Client: Which surface of the target, a GAF domain-containing protein from Pseudomonadota, does this 66-residue minibinder cover?

Target: MTVLRDTAREIAGADGIAVVLREGEFCHYVAEDAIRPLWQGRRFRLKECLSGWAILNARSAVVPNVDTDPRLPAAAYRATSMRSVVMTPIGAPVPVAALGAYWCAWVEPGADTVQRLQALADLATAALDRLQAKPPEQIAS

Starting binder: MKFKSPEELVEAALAIVERVLGGPVDPEEFFELPKRVLRVMRPDLTEEEIEEIAREMLEEIRRRRQ

Here is the predicted structure of the unmutated complex.
């Protein structure tokens, strides 16, 4: 049994969750848990997608309406059932991934929702920092 | 901000990390994750209590993943 995949979706109160990995100049949608299909397996250029914007700017993006936000590829979002999105970067000081939460309706994601996603992303960041840091075993003693 | 339990948050974060890395990771390598979660959710605990609870939590998670 895998770890509870829909737990992140429940925590966010979202219709979908995606994990997006930075691969060079691309975003790779490596995982999703959503009530409707997103883009699992697809790659987009960092400069042409919302996850790339979040990664490059090291900031969360809150998009109540995908049809009117210039930071995202409108045609790609119109091909999905998703209408609102929050994208939060993972990794610091230089993000390596992003966590996306998606809604099938036009909603105004509230501060609590954004904070929950940021908390998840911050925890993932801390864990990745631990794994990427070489064991310092011999440092102080 | 409220979450249901420390375990729920640790499991969600671990699942995210595994997707970023492209495979399962040993929960023992994430020992700092449960401690960080517990410090936020249970500021009443001492560091010694946090370490004990975190270790037990990781053992439980590892057991469930067999």
């Amino acid at each position: 049994m895998t770890v509870l995949r829909d737990t992140a979706r429940e925590i966010a109160g979202a219709d979908g969750i995606a994990v997006v990995l930075r691969e060079g100049e691309f975003c790779h949608y490596v995982a999703e848990d959503a009530i409707r299909p997103l883009w699992q397996g697809r790659r987009f250029r960092l400069k042409e997608c919302l996850s790339g914007w979040a990664i490059l700017n090291a900031r969360s993006a809150v998009v109540p309406n995908v049809d009117t936000d210039p930071r995202l590829p409108a045609a790609a979002y119109r091909a999905t059932s998703m209408r609102s999105v929050v994208m939060t970067p993972i990794g610091a000081p230089v993000p390596v991934a992003a966590l996306g939460a998606y809604w099938c309706a036009w909603v105004e994601p509230g501060a609590d929702t954004v904070q929950r996603l940021q908390a998840l992303a911050d925890l993932a960041t801390a864990a990745l920092d631990r794994l990427q840091a070489k064991p310092p075993e011999q440092i102080a003693s | 901000m409220k979450f249901k339990s420390p375990e729920e948050l640790v499991e969600a974060a671990l699942a995210i990390v595994e997707r970023v890395l492209g495979g399962p990771v040993d929960p023992e390598e994430f020992f700092e994750l449960p401690k960080r979660v517990l410090r936020v959710m249970r500021p009443d605990l001492t560091e010694e209590e946090i370490e004990e609870i975190a270790r037990e939590m990781l053992e439980e998670i590892r057991r469930r993943r067999q």

Consultant: A largely hydrophobic patch of helices and strands with charged edges, contacted mainly by the binder's first two helices. All structures and binding effects here are computed, not measured.

Client: Binder Leu9 touches target Leu120 and Leu123, and binder Leu33 also meets the latter. Does Leu9Met/Leu33Glu improve the interface?

Consultant: Yes, predicted binding improves greatly, making this the running best. Met9, in the first helix, contacts target Ile11, Ala119 and Leu120. Glu33, in the second, touches target Leu123 and Ala127, hydrogen-bonds to that alanine's backbone and forms a salt bridge with target Arg130. Flexible packing and charge pairing may both help, but their effects aren't separated.

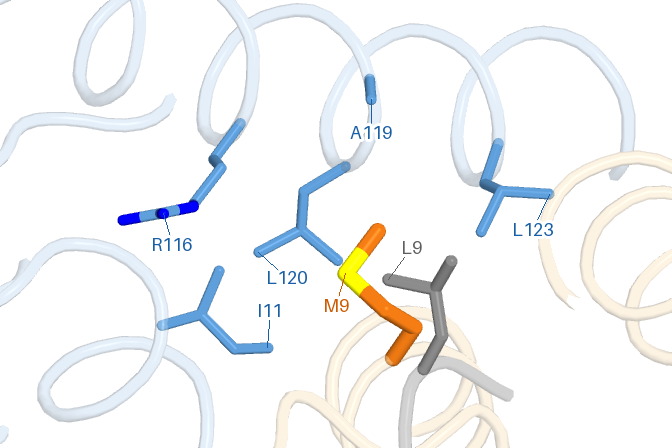
Leu9Met near target Ile11, Ala119 and Leu120, with the old side chain gray, the new one orange and target residues blue. Each close-up shows one of several predicted models, with close polar atoms joined by dashes; the text goes by what most predictions agree on, which may be fewer bonds.

Client: Binder Ala12 sits against target Thr7, Ala8 and Leu120, and the binder's loop residue Val25 against target Leu131. Is Ala12Met/Val25Ala bad news for binding?

Consultant: Yes, predicted binding suffers badly. No reliable bound arrangement emerges, so contacts can't explain it. Methionine may crowd a tight space, while alanine may sacrifice loop packing.

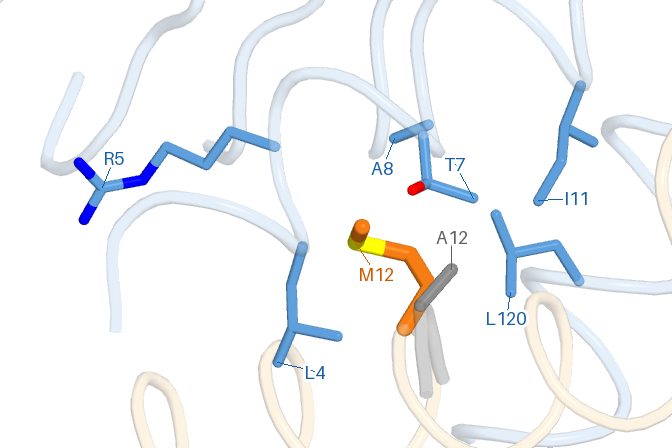
Ala12Met near target Thr7, Ala8 and Leu120.

Client: Binder Phe3 has no lasting contact, and Ala15 grazes target Leu4. Binder Arg19 touches target Thr2 and Ala31 and hydrogen-bonds to target Val30's backbone; binder Val20 meets target Leu21, Ala97 and Leu128. Does Phe3Glu/Ala15Asp/Arg19Ala/Val20Ile weaken the interaction?

Consultant: No, the modelled interaction tightens, and all four changes carry forward. Asp15 forms a salt bridge with target Arg5 and hydrogen-bonds to its backbone. Ile20 reaches target Val19, Ile90, Ala97 and Leu128. Binder Ala19 touches target Thr2 and Val19, while binder Glu3 brushes target Arg116. The charge pair and fuller hydrophobic packing are plausible contributors, though neither is isolated.

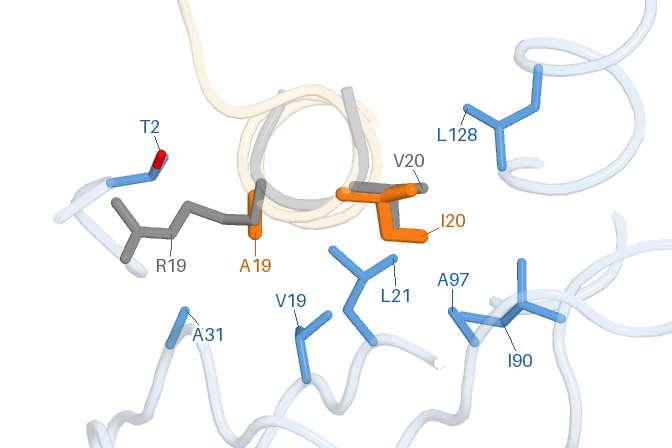
Val20Ile and Arg19Ala near target Thr2, Val19, Ile90, Ala97 and Leu128.

Client: Binder Ala19 rests on target Thr2 and Val19, and binder Arg36 on target Leu123. How does Ala19Tyr/Arg36Glu compare with the running best?

Consultant: Its predicted affinity falls short. Tyr19 contacts target Thr2, Leu4 and Ala31 and hydrogen-bonds to target Val3's backbone, but Glu36 finds no steady partner. Binder Asp15 loses its hydrogen bond, and Ile16 and Ile20 leave target Val19. The ring may displace its neighbours, or the lost arginine packing may matter.

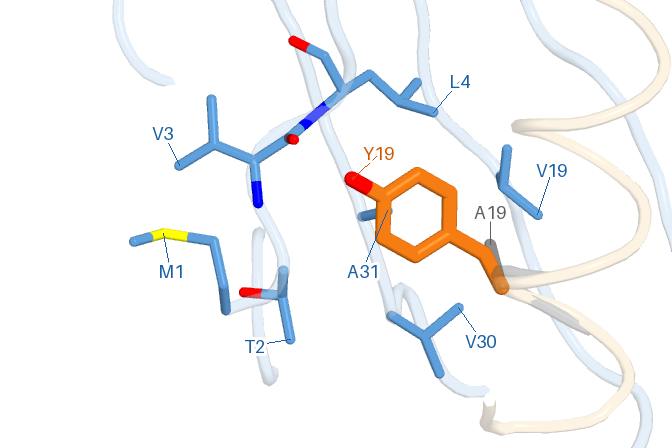
Ala19Tyr near target Thr2, Val3, Leu4 and Ala31.

Client: Binder Glu29 touches target Leu131, pairs with target Lys134 and makes a backbone hydrogen bond to target Arg130. Binder Glu33 pairs with that arginine, and Arg36 touches target Leu123. Is Glu29Met/Glu33His/Arg36Ile a poorer binder?

Consultant: Yes, it is predicted to be far poorer. Met29 keeps the backbone bond and packing, His33 touches target Leu123 and Ala126, and binder Ile36 loses steady contact. The salt bridges to target Arg130 and Lys134 disappear, suggesting that this basic edge prefers an acidic partner.

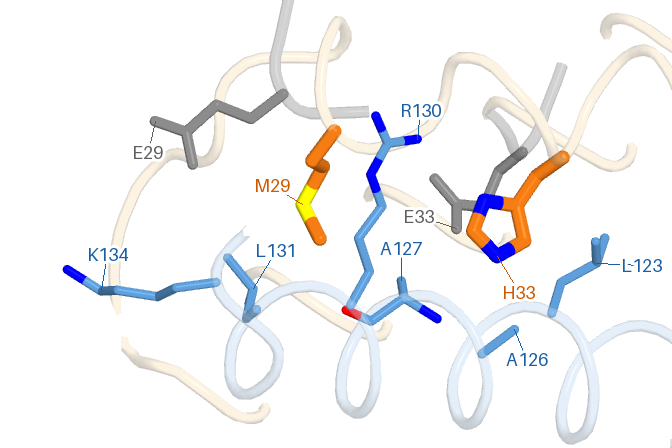
Glu33His and Glu29Met near target Leu123, Arg130, Leu131 and Lys134.

Client: Binder Lys4 touches target Ile11 and hydrogen-bonds to target Glu10's backbone; binder Glu33 pairs with target Arg130. Summarise the binding consequence of Lys4Glu/Glu33Lys.

Consultant: Sharply reduced binding is predicted. Glu4 only skims target Arg116. Lys33 lies against target Arg130, losing the salt bridge and the packing on target Leu123 and Ala127. Facing arginine with a positive charge probably hurts, though the loop change may contribute.

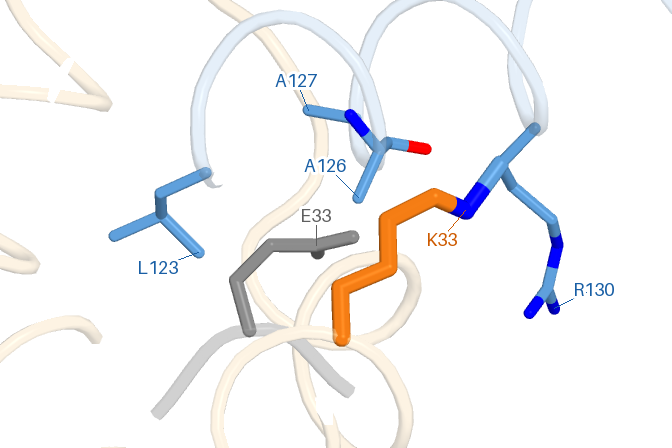
Glu33Lys near target Leu123, Ala127 and Arg130.

Client: Binder Glu7, in the first helix, has no consistent target contact. Does Glu7Leu improve complementarity?

Consultant: No, predicted binding is essentially unchanged, and the change isn't kept. Leucine doesn't engage the target either, which probably explains it. Elsewhere, binder Glu11 gains a hydrogen bond to target Thr7, and binder Arg65 loses its packing against target Arg5.

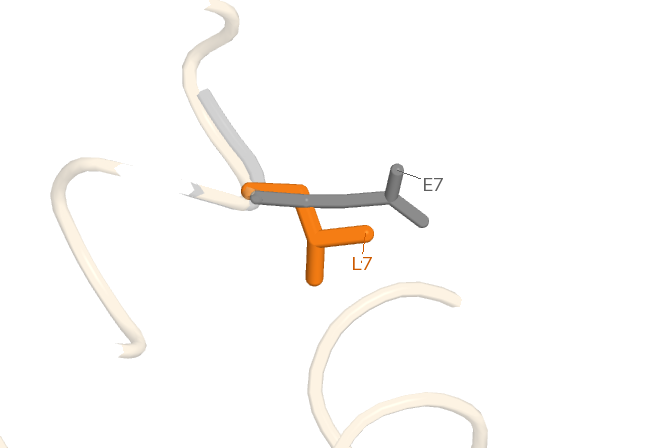
Glu7Leu, with no target residue close enough to draw.

Client: Binder Asp15 pairs with target Arg5, binder Ala19 touches target Thr2 and Val19, and binder Pro24 has no regular partner. Is Asp15Leu/Ala19Leu/Pro24Met bad news?

Consultant: Yes, computed binding suffers heavily. Leu19 meets target Val19 and Ala31, but binder Leu15 and Met24 make no lasting contact. The binder shifts, and its Glu8 leaves target Thr7 and Ile11. Losing the aspartate's polar anchor is a likely cause, as is extra bulk at position 19.

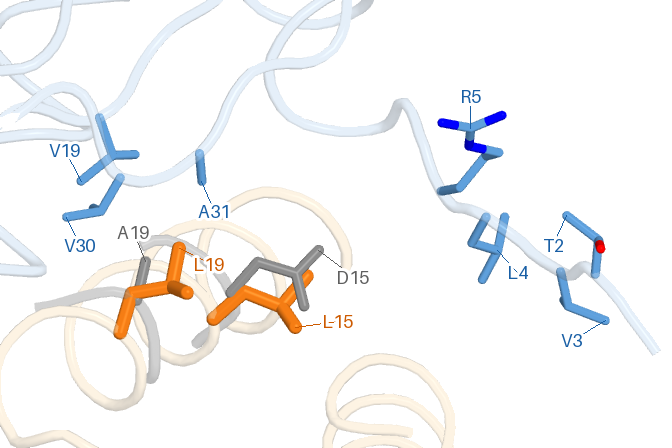
Ala19Leu and Asp15Leu near target Arg5, Val19 and Ala31.

Client: With binder Asp15 on target Arg5 and binder Val25 on target Leu131, does Asp15Val/Val25Ala weaken the interaction?

Consultant: Yes, the modelled interaction weakens greatly. Val15 touches target Leu4 but cannot replace the aspartate's polar bonds, and Ala25 loses hold of the target. Both positions also feature in earlier large losses, always alongside other changes, so either could be responsible.

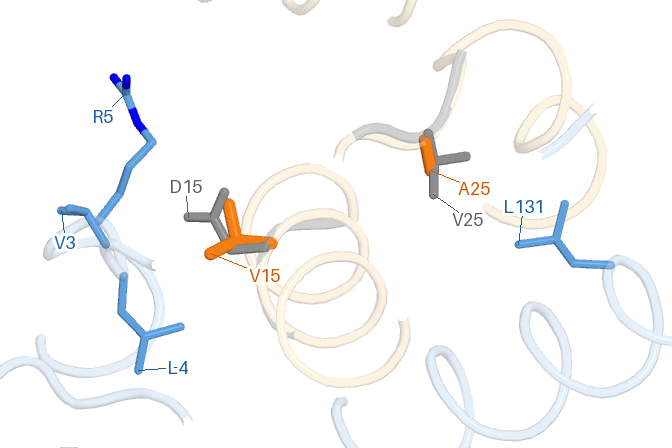
Asp15Val and Val25Ala near target Leu4, Arg5 and Leu131.

Client: Binder Glu3 brushes target Arg116. Binder Glu8 touches target Thr7 and Ile11 near the target's like-charged Glu10, and binder Glu29 pairs with target Lys134. How does Glu3Leu/Glu8Gly/Glu29Arg compare with the running best?

Consultant: It matches closely in predicted affinity and isn't adopted. Leu3 has no steady contact, and Gly8 only grazes the old packing partners. Arg29 loses the salt bridge but keeps the backbone bond to target Arg130 and adds a hydrogen bond to target Leu131's backbone. Gains and losses may cancel; pairing with target Lys134 looks dispensable.

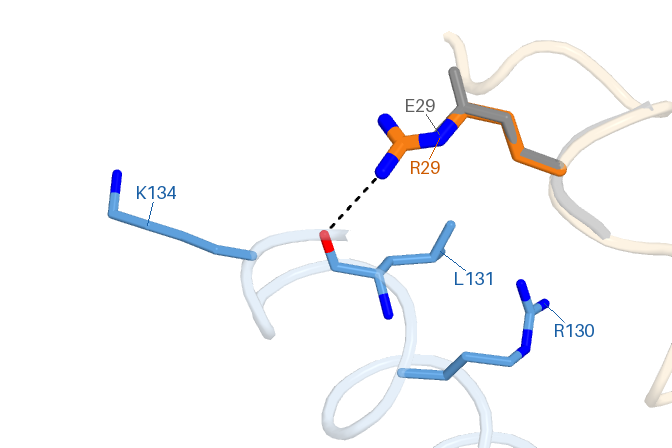
Glu29Arg near target Arg130, Leu131 and Lys134.

Client: Binder Phe30 touches target Ala127, while binder Glu33 spans target Leu123, Ala127 and Arg130. Is Phe30Met/Glu33Asp a poorer binder?

Consultant: Yes, poorer by prediction. Met30 still touches target Ala127. Asp33 keeps the salt bridge but loses that alanine, and binder Asp15 loses its hydrogen bond. Glutamate's reach may matter alongside its charge, though this variant doesn't separate the changes.

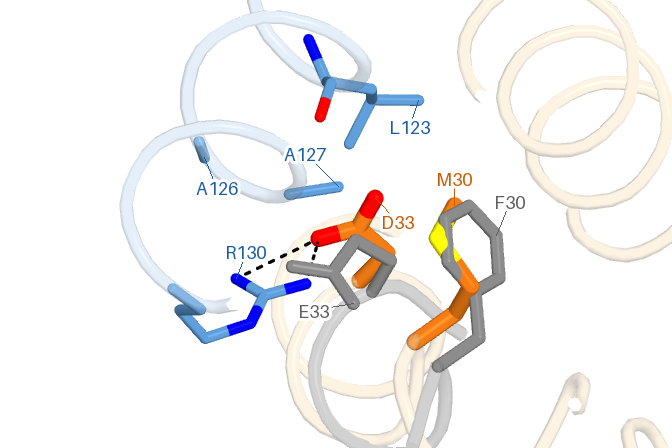
Glu33Asp and Phe30Met near target Leu123, Ala127 and Arg130.

Client: Binder Val37, in the second helix, leans on target Leu123. Summarise the consequence of Val37Ala.

Consultant: Reduced binding is expected. Ala37 still touches that leucine, but presumably buries less hydrophobic surface. As this is a lone change, the loss can be assigned to this position.

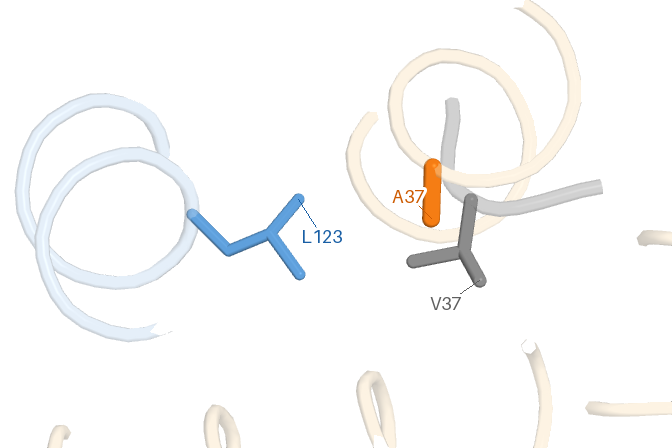
Val37Ala beside target Leu123.

Client: In the binder's loops, Met1 has no stable contact and Gly22 skims target Thr2. Does Met1Glu/Gly22Tyr improve the fit?

Consultant: No, predicted binding worsens greatly. The variant has no dependable placement, so contacts offer no explanation. Glycine may permit a loop shape that tyrosine resists, but that is conjecture.

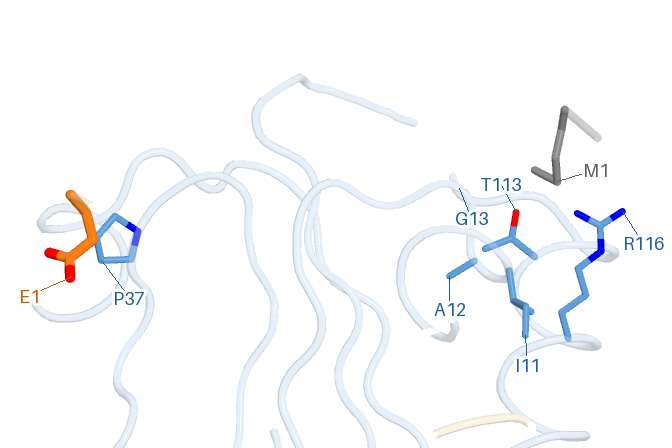
Met1Glu, laid onto the earlier design's pose, near target Ala12, Gly13 and Arg116.

Client: Binder Lys4 contacts target Ile11 and the backbone of target Glu10, close to target Arg116. Is Lys4Pro bad news?

Consultant: No, good news: predicted binding rises, giving a new running best. Pro4 gives up the hydrogen bond but nestles against target Ile11 and Arg116, and binder Lys2 gains a backbone hydrogen bond to that arginine. Proline probably relieves charge repulsion and may steady the loop.

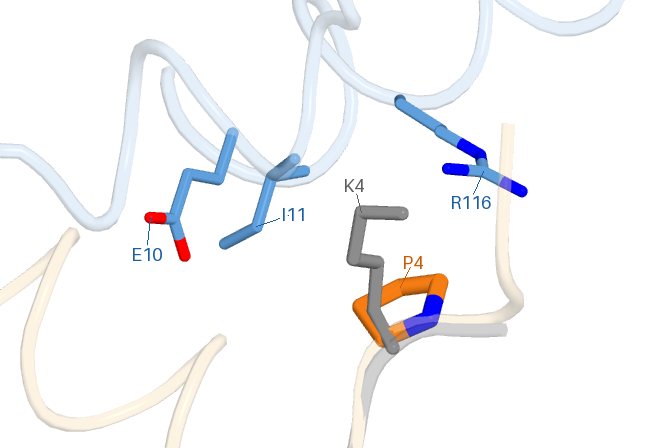
Lys4Pro near target Glu10, Ile11 and Arg116.

Client: Binder Lys2 has that backbone bond, Phe30 touches target Ala127, and binder Pro34 has no steady partner. Does Lys2Arg/Phe30Met/Pro34Tyr weaken the interaction?

Consultant: No, the computed interaction tightens, and all three changes are kept. Arg2 and Met30 preserve the old contacts, and Tyr34 stays off the target. Binder Ile16, Val17 and Glu33 gain packing on target Ala124, Leu128 and Ala126 respectively, while binder Glu29 loses its bridge to target Lys134. Replacing a proline within a helix may let the binder settle better, but no change is isolated. Since Met30 is tolerated here, Glu33Asp looks the likelier cause of the earlier loss.

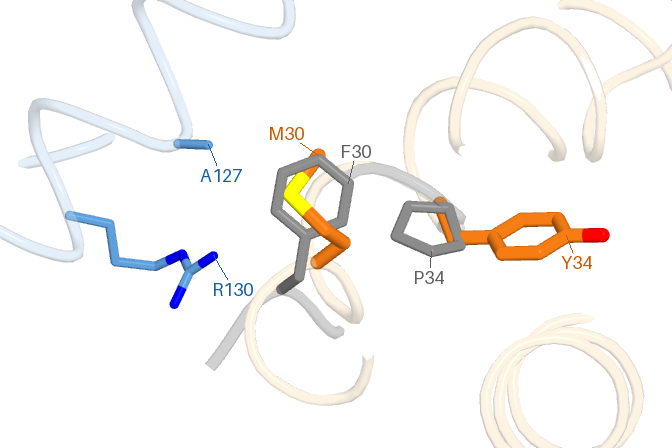
Phe30Met and Pro34Tyr near target Ala127 and Arg130.

Client: Binder Glu32 lies against target Arg130. How does Glu32Pro compare with the running best?

Consultant: Predicted affinity is about the same, so Glu32 stays. Proline touches the same arginine, suggesting that this contact doesn't need a negative charge.

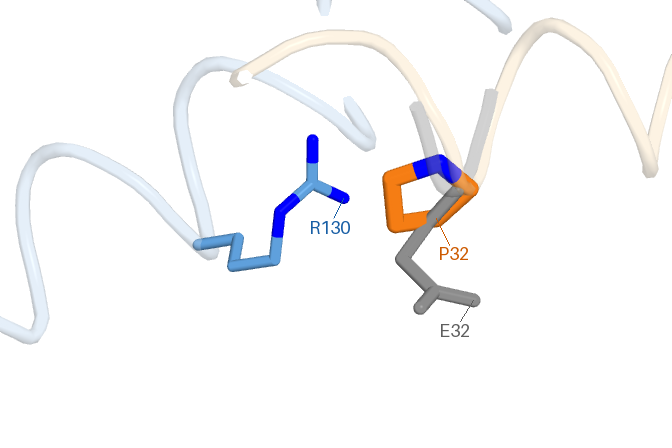
Glu32Pro beside target Arg130.

Client: Which design is best overall?

Consultant: The one carrying Lys2Arg/Phe3Glu/Lys4Pro/Leu9Met/Ala15Asp/Arg19Ala/Val20Ile/Phe30Met/Leu33Glu/Pro34Tyr. It is predicted to bind far better than the start, with a confidently modelled interface.

Final binder: MREPSPEEMVEAALDIVEAILGGPVDPEEMFEEYKRVLRVMRPDLTEEEIEEIAREMLEEIRRRRQ

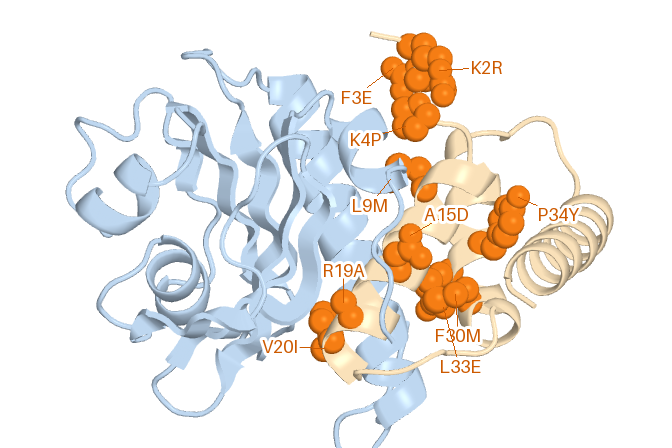
The final complex, with the target pale blue, the binder pale orange and side chains that differ from the start as orange spheres.

Client: What does this target want from a binder?

Consultant: The predictions favor a hydrophobic centre: binder Met9 against target Ile11 and Leu120, binder Ile16 and Ile20 against the strands around target Val19, binder Val17 and Leu21 against target Leu128, and binder Val37 against target Leu123. At the edges they favor acids, with binder Asp15 facing target Arg5 and binder Glu33 facing target Arg130, plus proline at binder position 4 beside target Arg116.

They disfavor trimming binder Val37 to alanine. With less certainty, because those changes come in groups, they also disfavor removing either acid, shortening Glu33 or Val25, and replacing the binder's small Ala12 or Ala19 with bulky side chains.